Nanobody substitutions against an Imm33 domain-containing immunity protein

Target, an Actinomycetes Imm33 domain-containing immunity protein (possibly a single domain): MEFIPNAGACLATLNVINRTGVVRWMVRVPSQMPADNGWQIMSHLDTTEYLNDLANWQIVDFNDLCAIEPALIGIWDMPVGSDLQIVRDDRIRIFDTPTGREIPVEAWYVPPDKRA

Starting nanobody: QVQLVESGGGLVQPGGSLRLSCVASGFTDDDNSRSYMGWFRQAPGKEREGLSRININIPNLTSYSDSVKGRFTISRDNAKNTVYLQMNSLKPEDTAVYYCARIVPGYNPPEQKYYWGQGTQVTVSS

Backbone model:
Amino acid sequence: MEFIPNAGACLATLNVINRTGVVRWMVRVPSQMPADNGWQIMSHLDTTEYLNDLANWQIVDFNDLCAIEPALIGIWDMPVGSDLQIVRDDRIRIFDTPTGREIPVEAWYVPPDKRA
Amino acid sequence: QVQLVESGGGLVQPGGSLRLSCVASGFTDDDNSRSYMGWFRQAPGKEREGLSRININIPNLTSYSDSVKGRFTISRDNAKNTVYLQMNSLKPEDTAVYYCARIVPGYNPPEQKYYWGQGTQVTVSS
């Protein structure tokens, strides 16, 4: 399913892809490949040791991850250098990791076909 | 026991360069997952100023303050638990005590916890 036109590919951990964990931590880094959008998507279970093992990562279509966690649609256009966390309490909330400030829902990306 | 030890400070002429090092110890994996190492400075009579930070897991996830961007470069060597600050084109205004910090993001919500080194003096003077 395509939520975002031309979203490209990204990296995600196996805990995200296999739904063993839930999406928790998302960073966007510079990319050297045109198809790579720079996002790295990690689960709440992913420790430093787990993240340092390349066998625990895969290249995946960003839209496939949006099907797993729809909140990822909202982060799509945030710039390289972004470091974000999803917190799930009464609702889905997205925080900037370095500052601890919430990204308000008004700032989330809305695909062109979902705009009123 | 959590420790951060800075080194590499000193006296340098304007336009010169210094490389600061910070060796970290005593942190657990739980503290490491989303944490940053950062450099701060404090000049006499001024507030402590954040200069740069680098994520401990994602090496090209860095940021810089406008005052040092283009002149200072942060880097890390995880095998040595060490972070560096390369300072080029130093100016008298860069004179300060420089501090290393470990920055541990809160889980929910967003309280950050800082662990500080002892500081190292940098003096830029003709």

The site spans target strands carrying Arg24, Trp25, Val27, Met42, Asp83, Val87 and Phe95, together with helical Thr48 and the loop around Pro98. All structures and binding effects described here are computed predictions, not measurements. Numbering is sequential along each chain, and residues belong to the binder unless marked as the target's. Each candidate is made from the template, the best design so far, and compared with it.

Candidate 1 combines p.Arg34Lys and p.Asn57Pro. In CDR1, Arg34 rests on target Trp25 and hydrogen-bonds to target Gln85, while Asn57 in CDR2 hydrogen-bonds to target Thr48. Checked in silico, the pair looks like a large downgrade. No reliable pose emerges, possibly because proline removes a polar contact and constrains the loop.

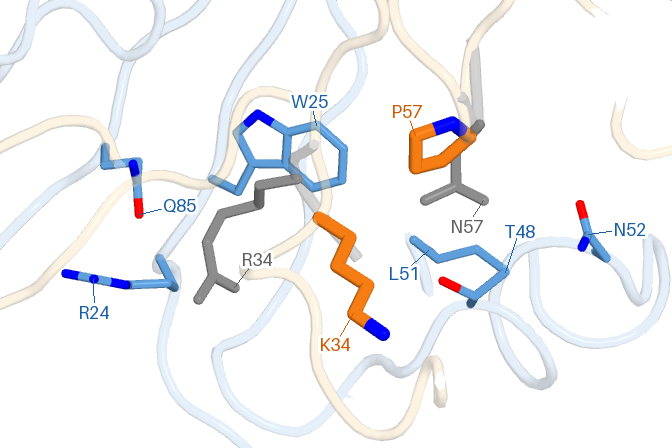
Substitutions p.Arg34Lys and p.Asn57Pro overlaid on the template's pose, with old side chains gray, new ones orange and target residues, including Trp25, Thr48 and Gln85, blue. Each close-up shows one of several predicted models, with close polar atoms joined by dashes; only those that persist from model to model count as bonds in the text.

Candidate 2 carries p.Ser33Ala and p.Arg34His. Ser33 hydrogen-bonds to the backbone of target Asp46, and Arg34 sits near the likewise positive target Arg24. The predicted effect is favorable, and this becomes the template. Ala33 only grazes the surface, while His34 lies against target Trp25 and Met42. Reduced charge repulsion may help, but neither substitution is tested alone.

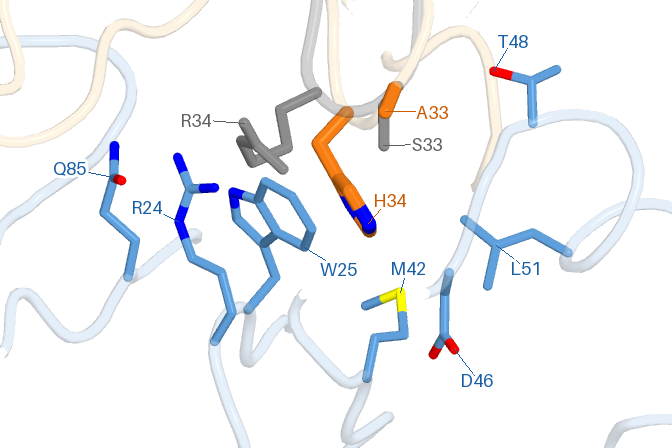
Substitutions p.Ser33Ala and p.Arg34His with target Arg24, Trp25, Met42 and Asp46.

Candidate 3 pairs p.Tyr36Trp with p.Tyr114Lys. Tyr36 in CDR1 hydrogen-bonds to target Asp83, and Tyr114 in CDR3 brushes target Pro98. Much predicted affinity is lost. The complex cannot be placed confidently, perhaps because the bulkier tryptophan lacks tyrosine's hydroxyl.

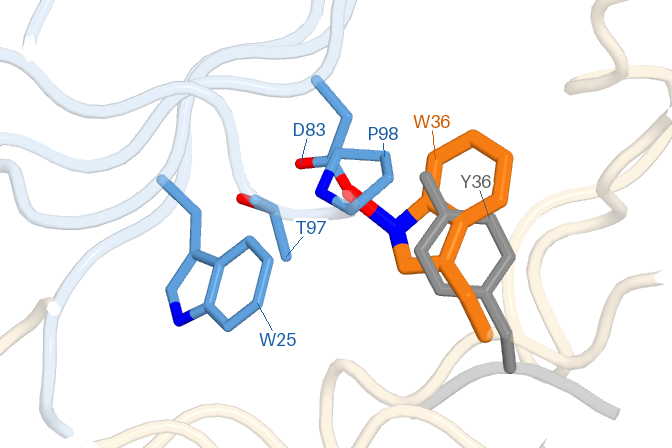
Substitution p.Tyr36Trp with target Trp25, Asp83 and Pro98.

Candidate 4 makes p.Tyr36Arg and p.Arg53Phe, replacing the partner of target Asp83 and a CDR2 contact with target Pro98. The modelled interaction loses strength against the template. Arg36 bonds to the backbone of target Pro98 instead of pairing with the aspartate, and Phe53 finds no lasting partner. Opposite charge alone seems insufficient here.

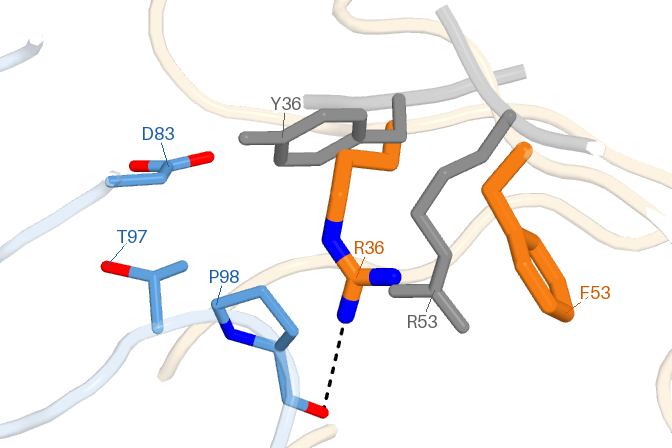
Substitutions p.Tyr36Arg and p.Arg53Phe with target Asp83, Thr97 and Pro98.

Candidate 5 introduces p.Ile56Ser, p.Asn60Leu, p.Leu61Asn and p.Tyr107Trp. In CDR2, Ile56 skims target Thr48, Asn60 meets target Val29, and Leu61 covers target Val27, Gly81 and Asp83. Tyr107 in CDR3 contacts target Arg24, Val87 and Arg88. This binder is predicted to bind far more weakly, with no dependable pose. Losing leucine's nonpolar surface may contribute.

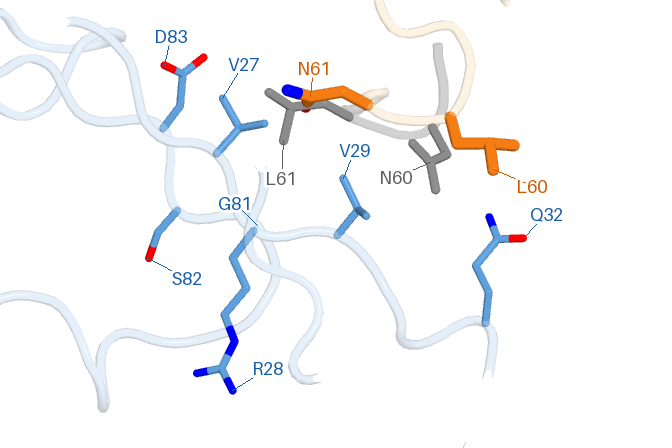
Substitutions p.Leu61Asn and p.Asn60Leu with target Val27, Val29 and Gly81.

Candidate 6 has p.Asn32Ser, p.Ile58Phe, p.Asn108Arg and p.Pro110Val. Asn32 grazes target Thr48, Ile58 lies on target Val27 and Met42, Asn108 meets target Val87, and Pro110 covers target Val87 and Phe95. The binder is expected to attach about as firmly, so the template stays. Phe58 keeps isoleucine's partners, the Ser32 backbone bonds to target Thr48, and Arg108 forms a salt bridge with target Asp89. Val110 disengages, so gains and losses may cancel.

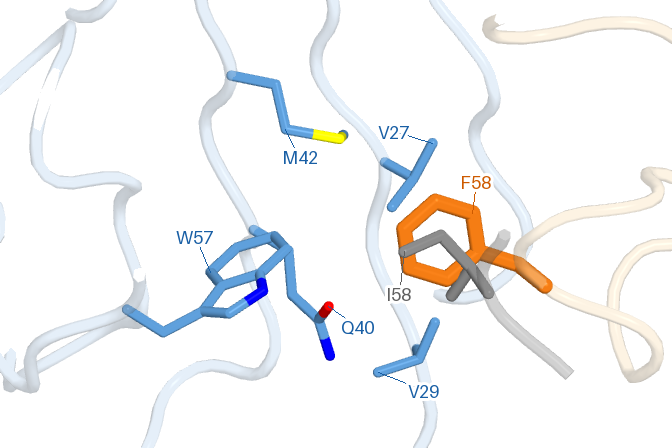
Substitution p.Ile58Phe with target Val27, Val29 and Met42.

Candidate 7 applies p.Asn60Ser and p.Asn108Gln to residues touching target Val29 and Val87, respectively. In silico, this looks like a downgrade. Ser60 makes only glancing contact and Gln108 none that persists. Packing also disappears at Ile58, Pro105 and Tyr107, suggesting a wider loosening.

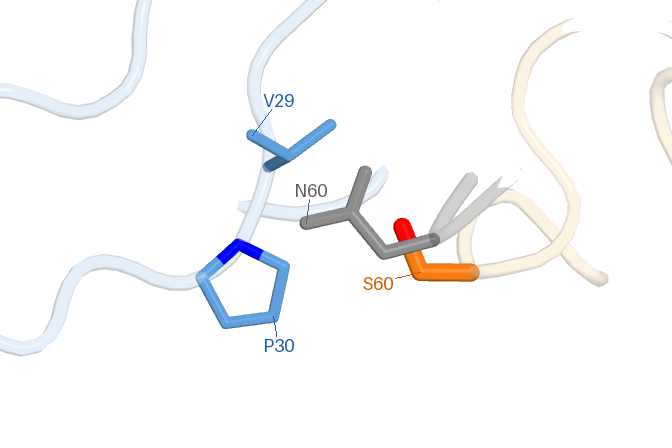
Substitution p.Asn60Ser with target Val29 and Pro30.

Candidate 8 combines p.His34Ile, p.Pro105Leu, p.Pro110Ser and p.Gln112Tyr. His34 covers target Trp25 and Met42, the prolines meet target Thr97, Val87 and Phe95, and Gln112 bonds to the backbone of target Thr97. The computed effect is strongly detrimental, leaving no trustworthy pose. Removing both prolines may make CDR3 too flexible.

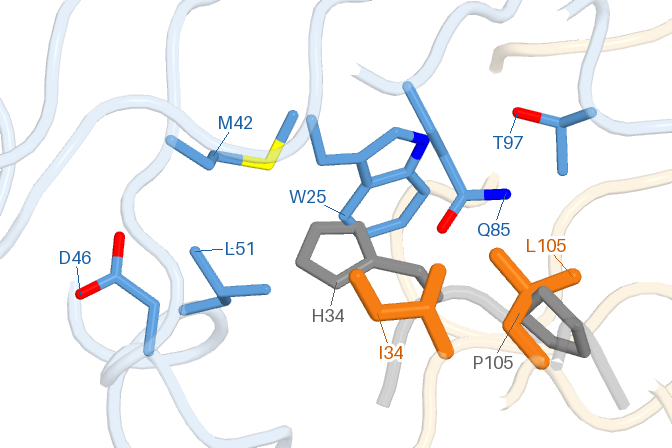
Substitutions p.His34Ile and p.Pro105Leu with target Trp25, Met42 and Thr97.

Candidate 9 pairs p.His34Ile with p.Arg53Met, altering the contacts with target Trp25 and Met42 and with target Pro98. Predicted affinity is sharply reduced, and the binding mode is uncertain. Both replacements are nonpolar, so hydrophobicity alone apparently cannot stand in for this ring and charged side chain.

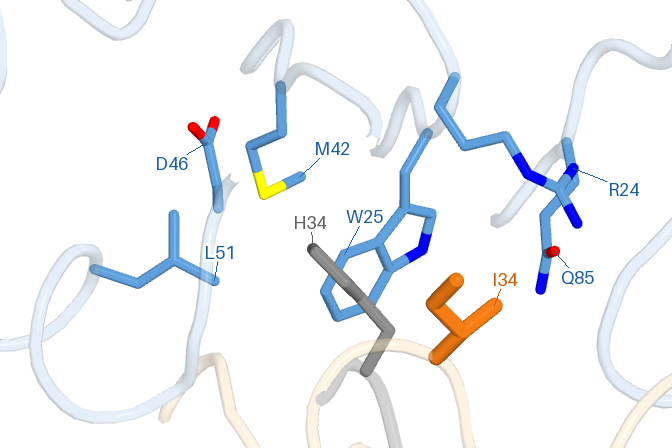
Substitution p.His34Ile with target Arg24, Trp25 and Met42.

Candidate 10 carries p.Leu61Ile and p.Gly106His. Leu61 rests on target Val27, Gly81 and Asp83, while Gly106 lightly touches target Arg24 and Gln85. The modelled interaction loses much of the template's strength. With no settled pose, the cause is unclear, although altered branching or added bulk could spoil the fit.

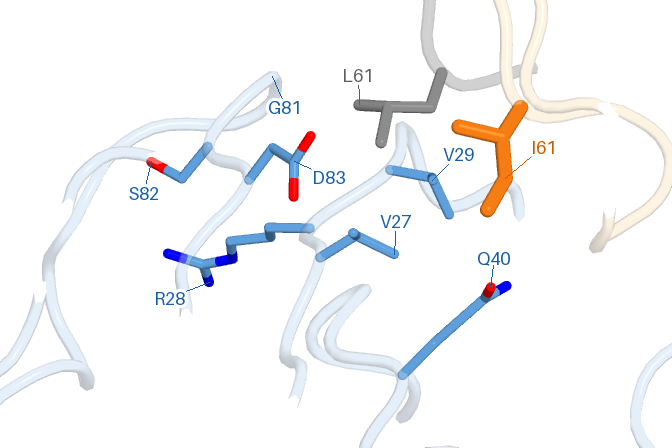
Substitution p.Leu61Ile with target Val27, Gly81 and Asp83.

Candidate 11 makes p.Tyr36Leu, p.Arg53Met, p.Ile58Trp and p.Gln112Leu. The original residues contact target Asp83, Pro98, Val27 and Thr97, respectively. The binder is predicted to bind much more weakly and cannot be positioned reliably. Lost hydrogen bonds and an oversized Trp58 are both plausible causes.

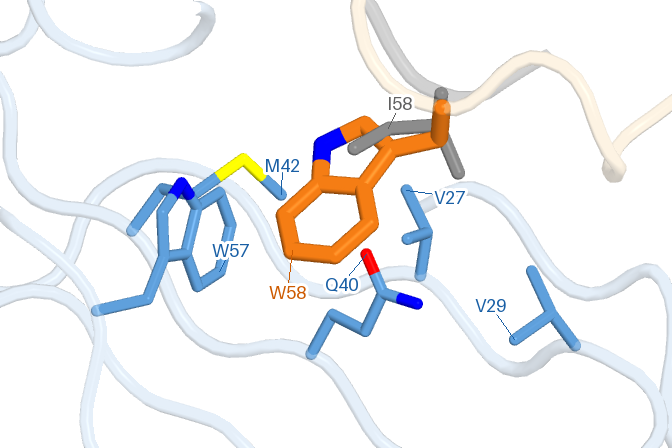
Substitution p.Ile58Trp overlaid on the template's pose, with target Val27 and Met42.

Candidate 12 introduces p.Tyr36Asn and p.Asn60Asp at the contacts with target Asp83 and Val29. Carrying these, the binder is expected to attach far less firmly. No convincing pose appears, and asparagine may be too short to reach the target aspartate.

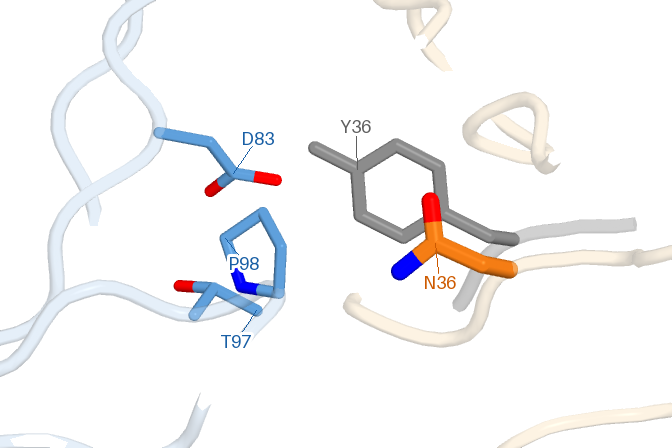
Substitution p.Tyr36Asn with target Asp83, Thr97 and Pro98.

Candidate 13 combines p.Asp30Gly, p.Asn55His, p.Asn108Glu and p.Gln112Val. Asp30 has no stable partner, Asn55 skims target Asp83, Asn108 meets target Val87, and Gln112 engages target Thr97 and Pro98. Checked in silico, the set looks like an upgrade and becomes the template. Val112 rests on target Thr99, His55 remains marginal, and Gly30 and Glu108 make no lasting contact. New packing by Val112, Ala33 and Tyr36 may outweigh contacts lost in CDR2, but no substitution can be singled out.

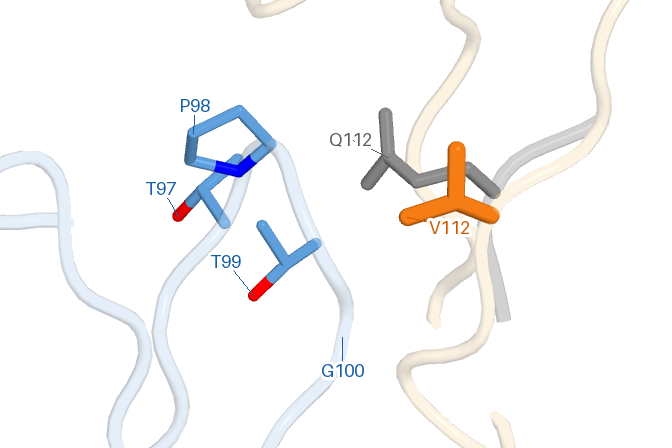
Substitution p.Gln112Val with target Thr97, Pro98 and Thr99.

Candidate 14 has p.Ile58Leu, p.Asn60Val, p.Pro110Glu and p.Val112Tyr. Ile58 now touches target Val27, Asn60 meets target Pro30, Pro110 covers target Val87 and Phe95, and Val112 contacts target Thr99. The predicted effect is severely detrimental, with no credible pose. Glutamate probably suits that nonpolar patch poorly, though the other changes may matter as much.

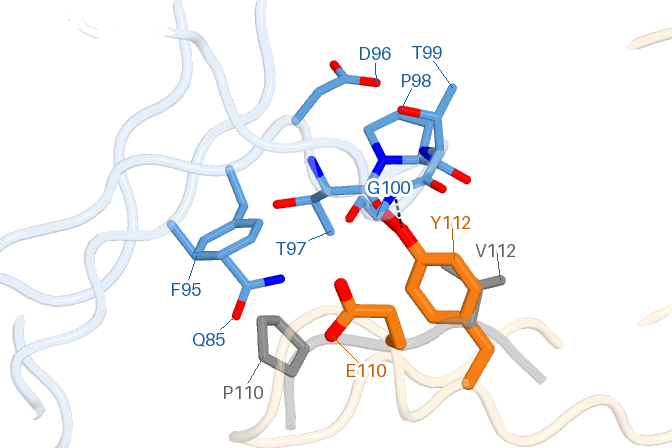
Substitutions p.Val112Tyr and p.Pro110Glu with target Phe95, Thr97 and Thr99.

Candidate 15 takes just p.Asn60Val and p.Val112Tyr, at the contacts with target Pro30 and Thr99. As a result, much computed affinity is lost. The pose shifts: Tyr112 hydrogen-bonds to target Asp83, Arg53 forms a salt bridge with it, and Tyr36 loses its hold there. The new bonds apparently do not make up for the displaced arrangement.

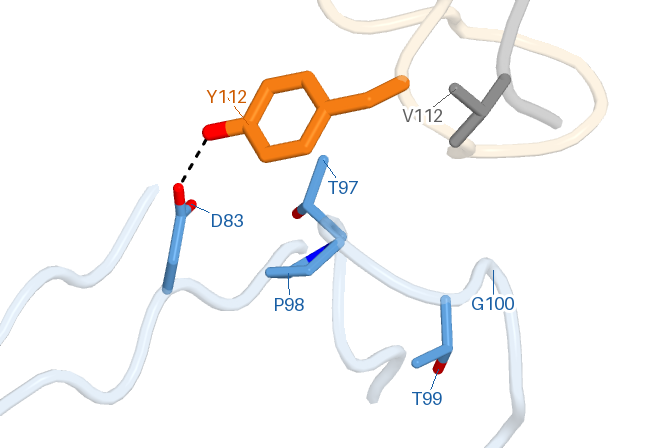
Substitution p.Val112Tyr with target Asp83, Thr97 and Pro98.

Candidate 16 carries p.Asp29Asn, p.Arg53Asn, p.Ile58Asp and p.Pro105Arg. Asp29 brushes target Thr48, and the others lie against target Pro98, Val27 and Thr97, respectively. The modelled interaction falls far below the template's strength and has no well-defined pose. Placing charges at packing positions is a likely cost.

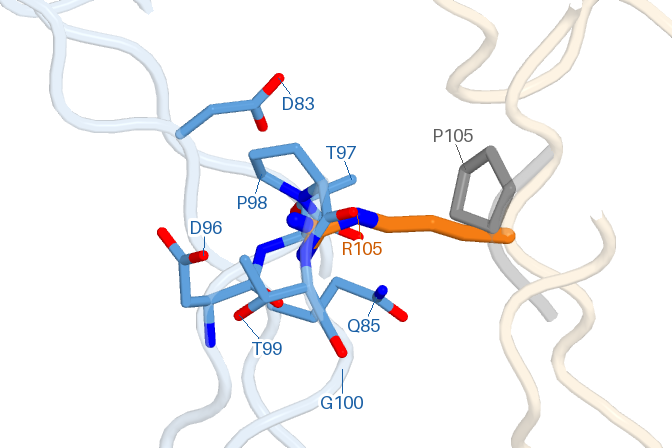
Substitution p.Pro105Arg overlaid on the template's pose, with target Gln85 and Thr97.

Candidate 17 pairs p.Gly106Asp with p.Pro109Thr in CDR3. Gly106 grazes target Arg24 and Gln85, and Pro109 has no consistent contact. This binder is predicted to bind more strongly and becomes the template. Both new residues hydrogen-bond to target Arg24 through their backbones, although Leu61 loses some packing. The loop may fit around the arginine better, perhaps aided by aspartate's negative charge.

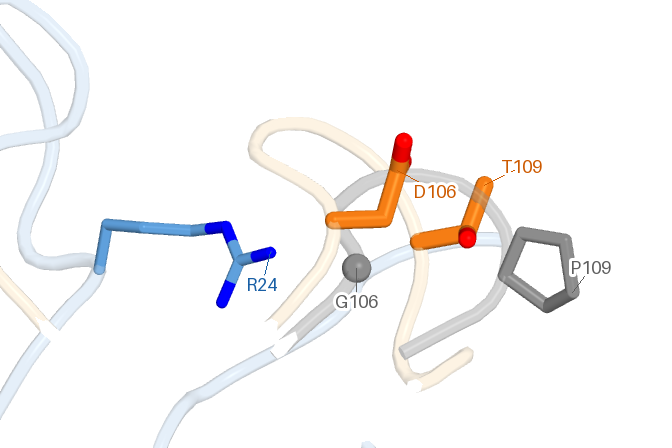
Substitutions p.Gly106Asp and p.Pro109Thr with target Arg24.

The best design is candidate 17, which accumulates p.Asp30Gly, p.Ser33Ala, p.Arg34His, p.Asn55His, p.Gly106Asp, p.Asn108Glu, p.Pro109Thr and p.Gln112Val. Its interface is modelled confidently, and its predicted binding is far better than the starting nanobody's.

Final sequence: QVQLVESGGGLVQPGGSLRLSCVASGFTDGDNAHSYMGWFRQAPGKEREGLSRIHINIPNLTSYSDSVKGRFTISRDNAKNTVYLQMNSLKPEDTAVYYCARIVPDYETPEVKYYWGQGTQVTVSS

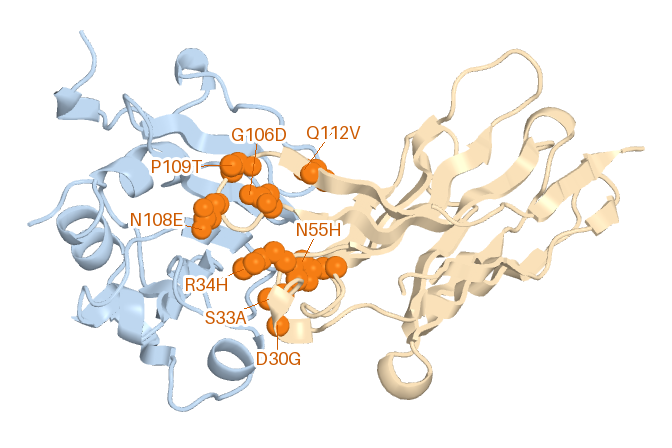
The final complex, with the target pale blue, the binder pale orange and side chains that differ from the start as orange spheres.

Because substitutions always come in groups, preferences at single positions are inferences. The predictions favor histidine at binder position 34 against target Trp25 and Met42, tyrosine at 36 bonding to target Asp83, and arginine at 53 beside target Pro98. They favor nonpolar Ile58 and Leu61 near target Val27 and Gly81, with phenylalanine apparently tolerated at 58. In CDR3, they favor Pro105 on target Thr97, Pro110 on target Val87 and Phe95, compact Val112 on target Thr99, and backbone hydrogen bonds to target Arg24.

The predictions argue against positive charge at binder position 34, charge at the packing positions 58, 105 and 110, and tyrosine at 112. Every candidate that replaces Tyr36, Arg53, Asn60 or Leu61 is predicted to bind worse, so these residues are safest kept.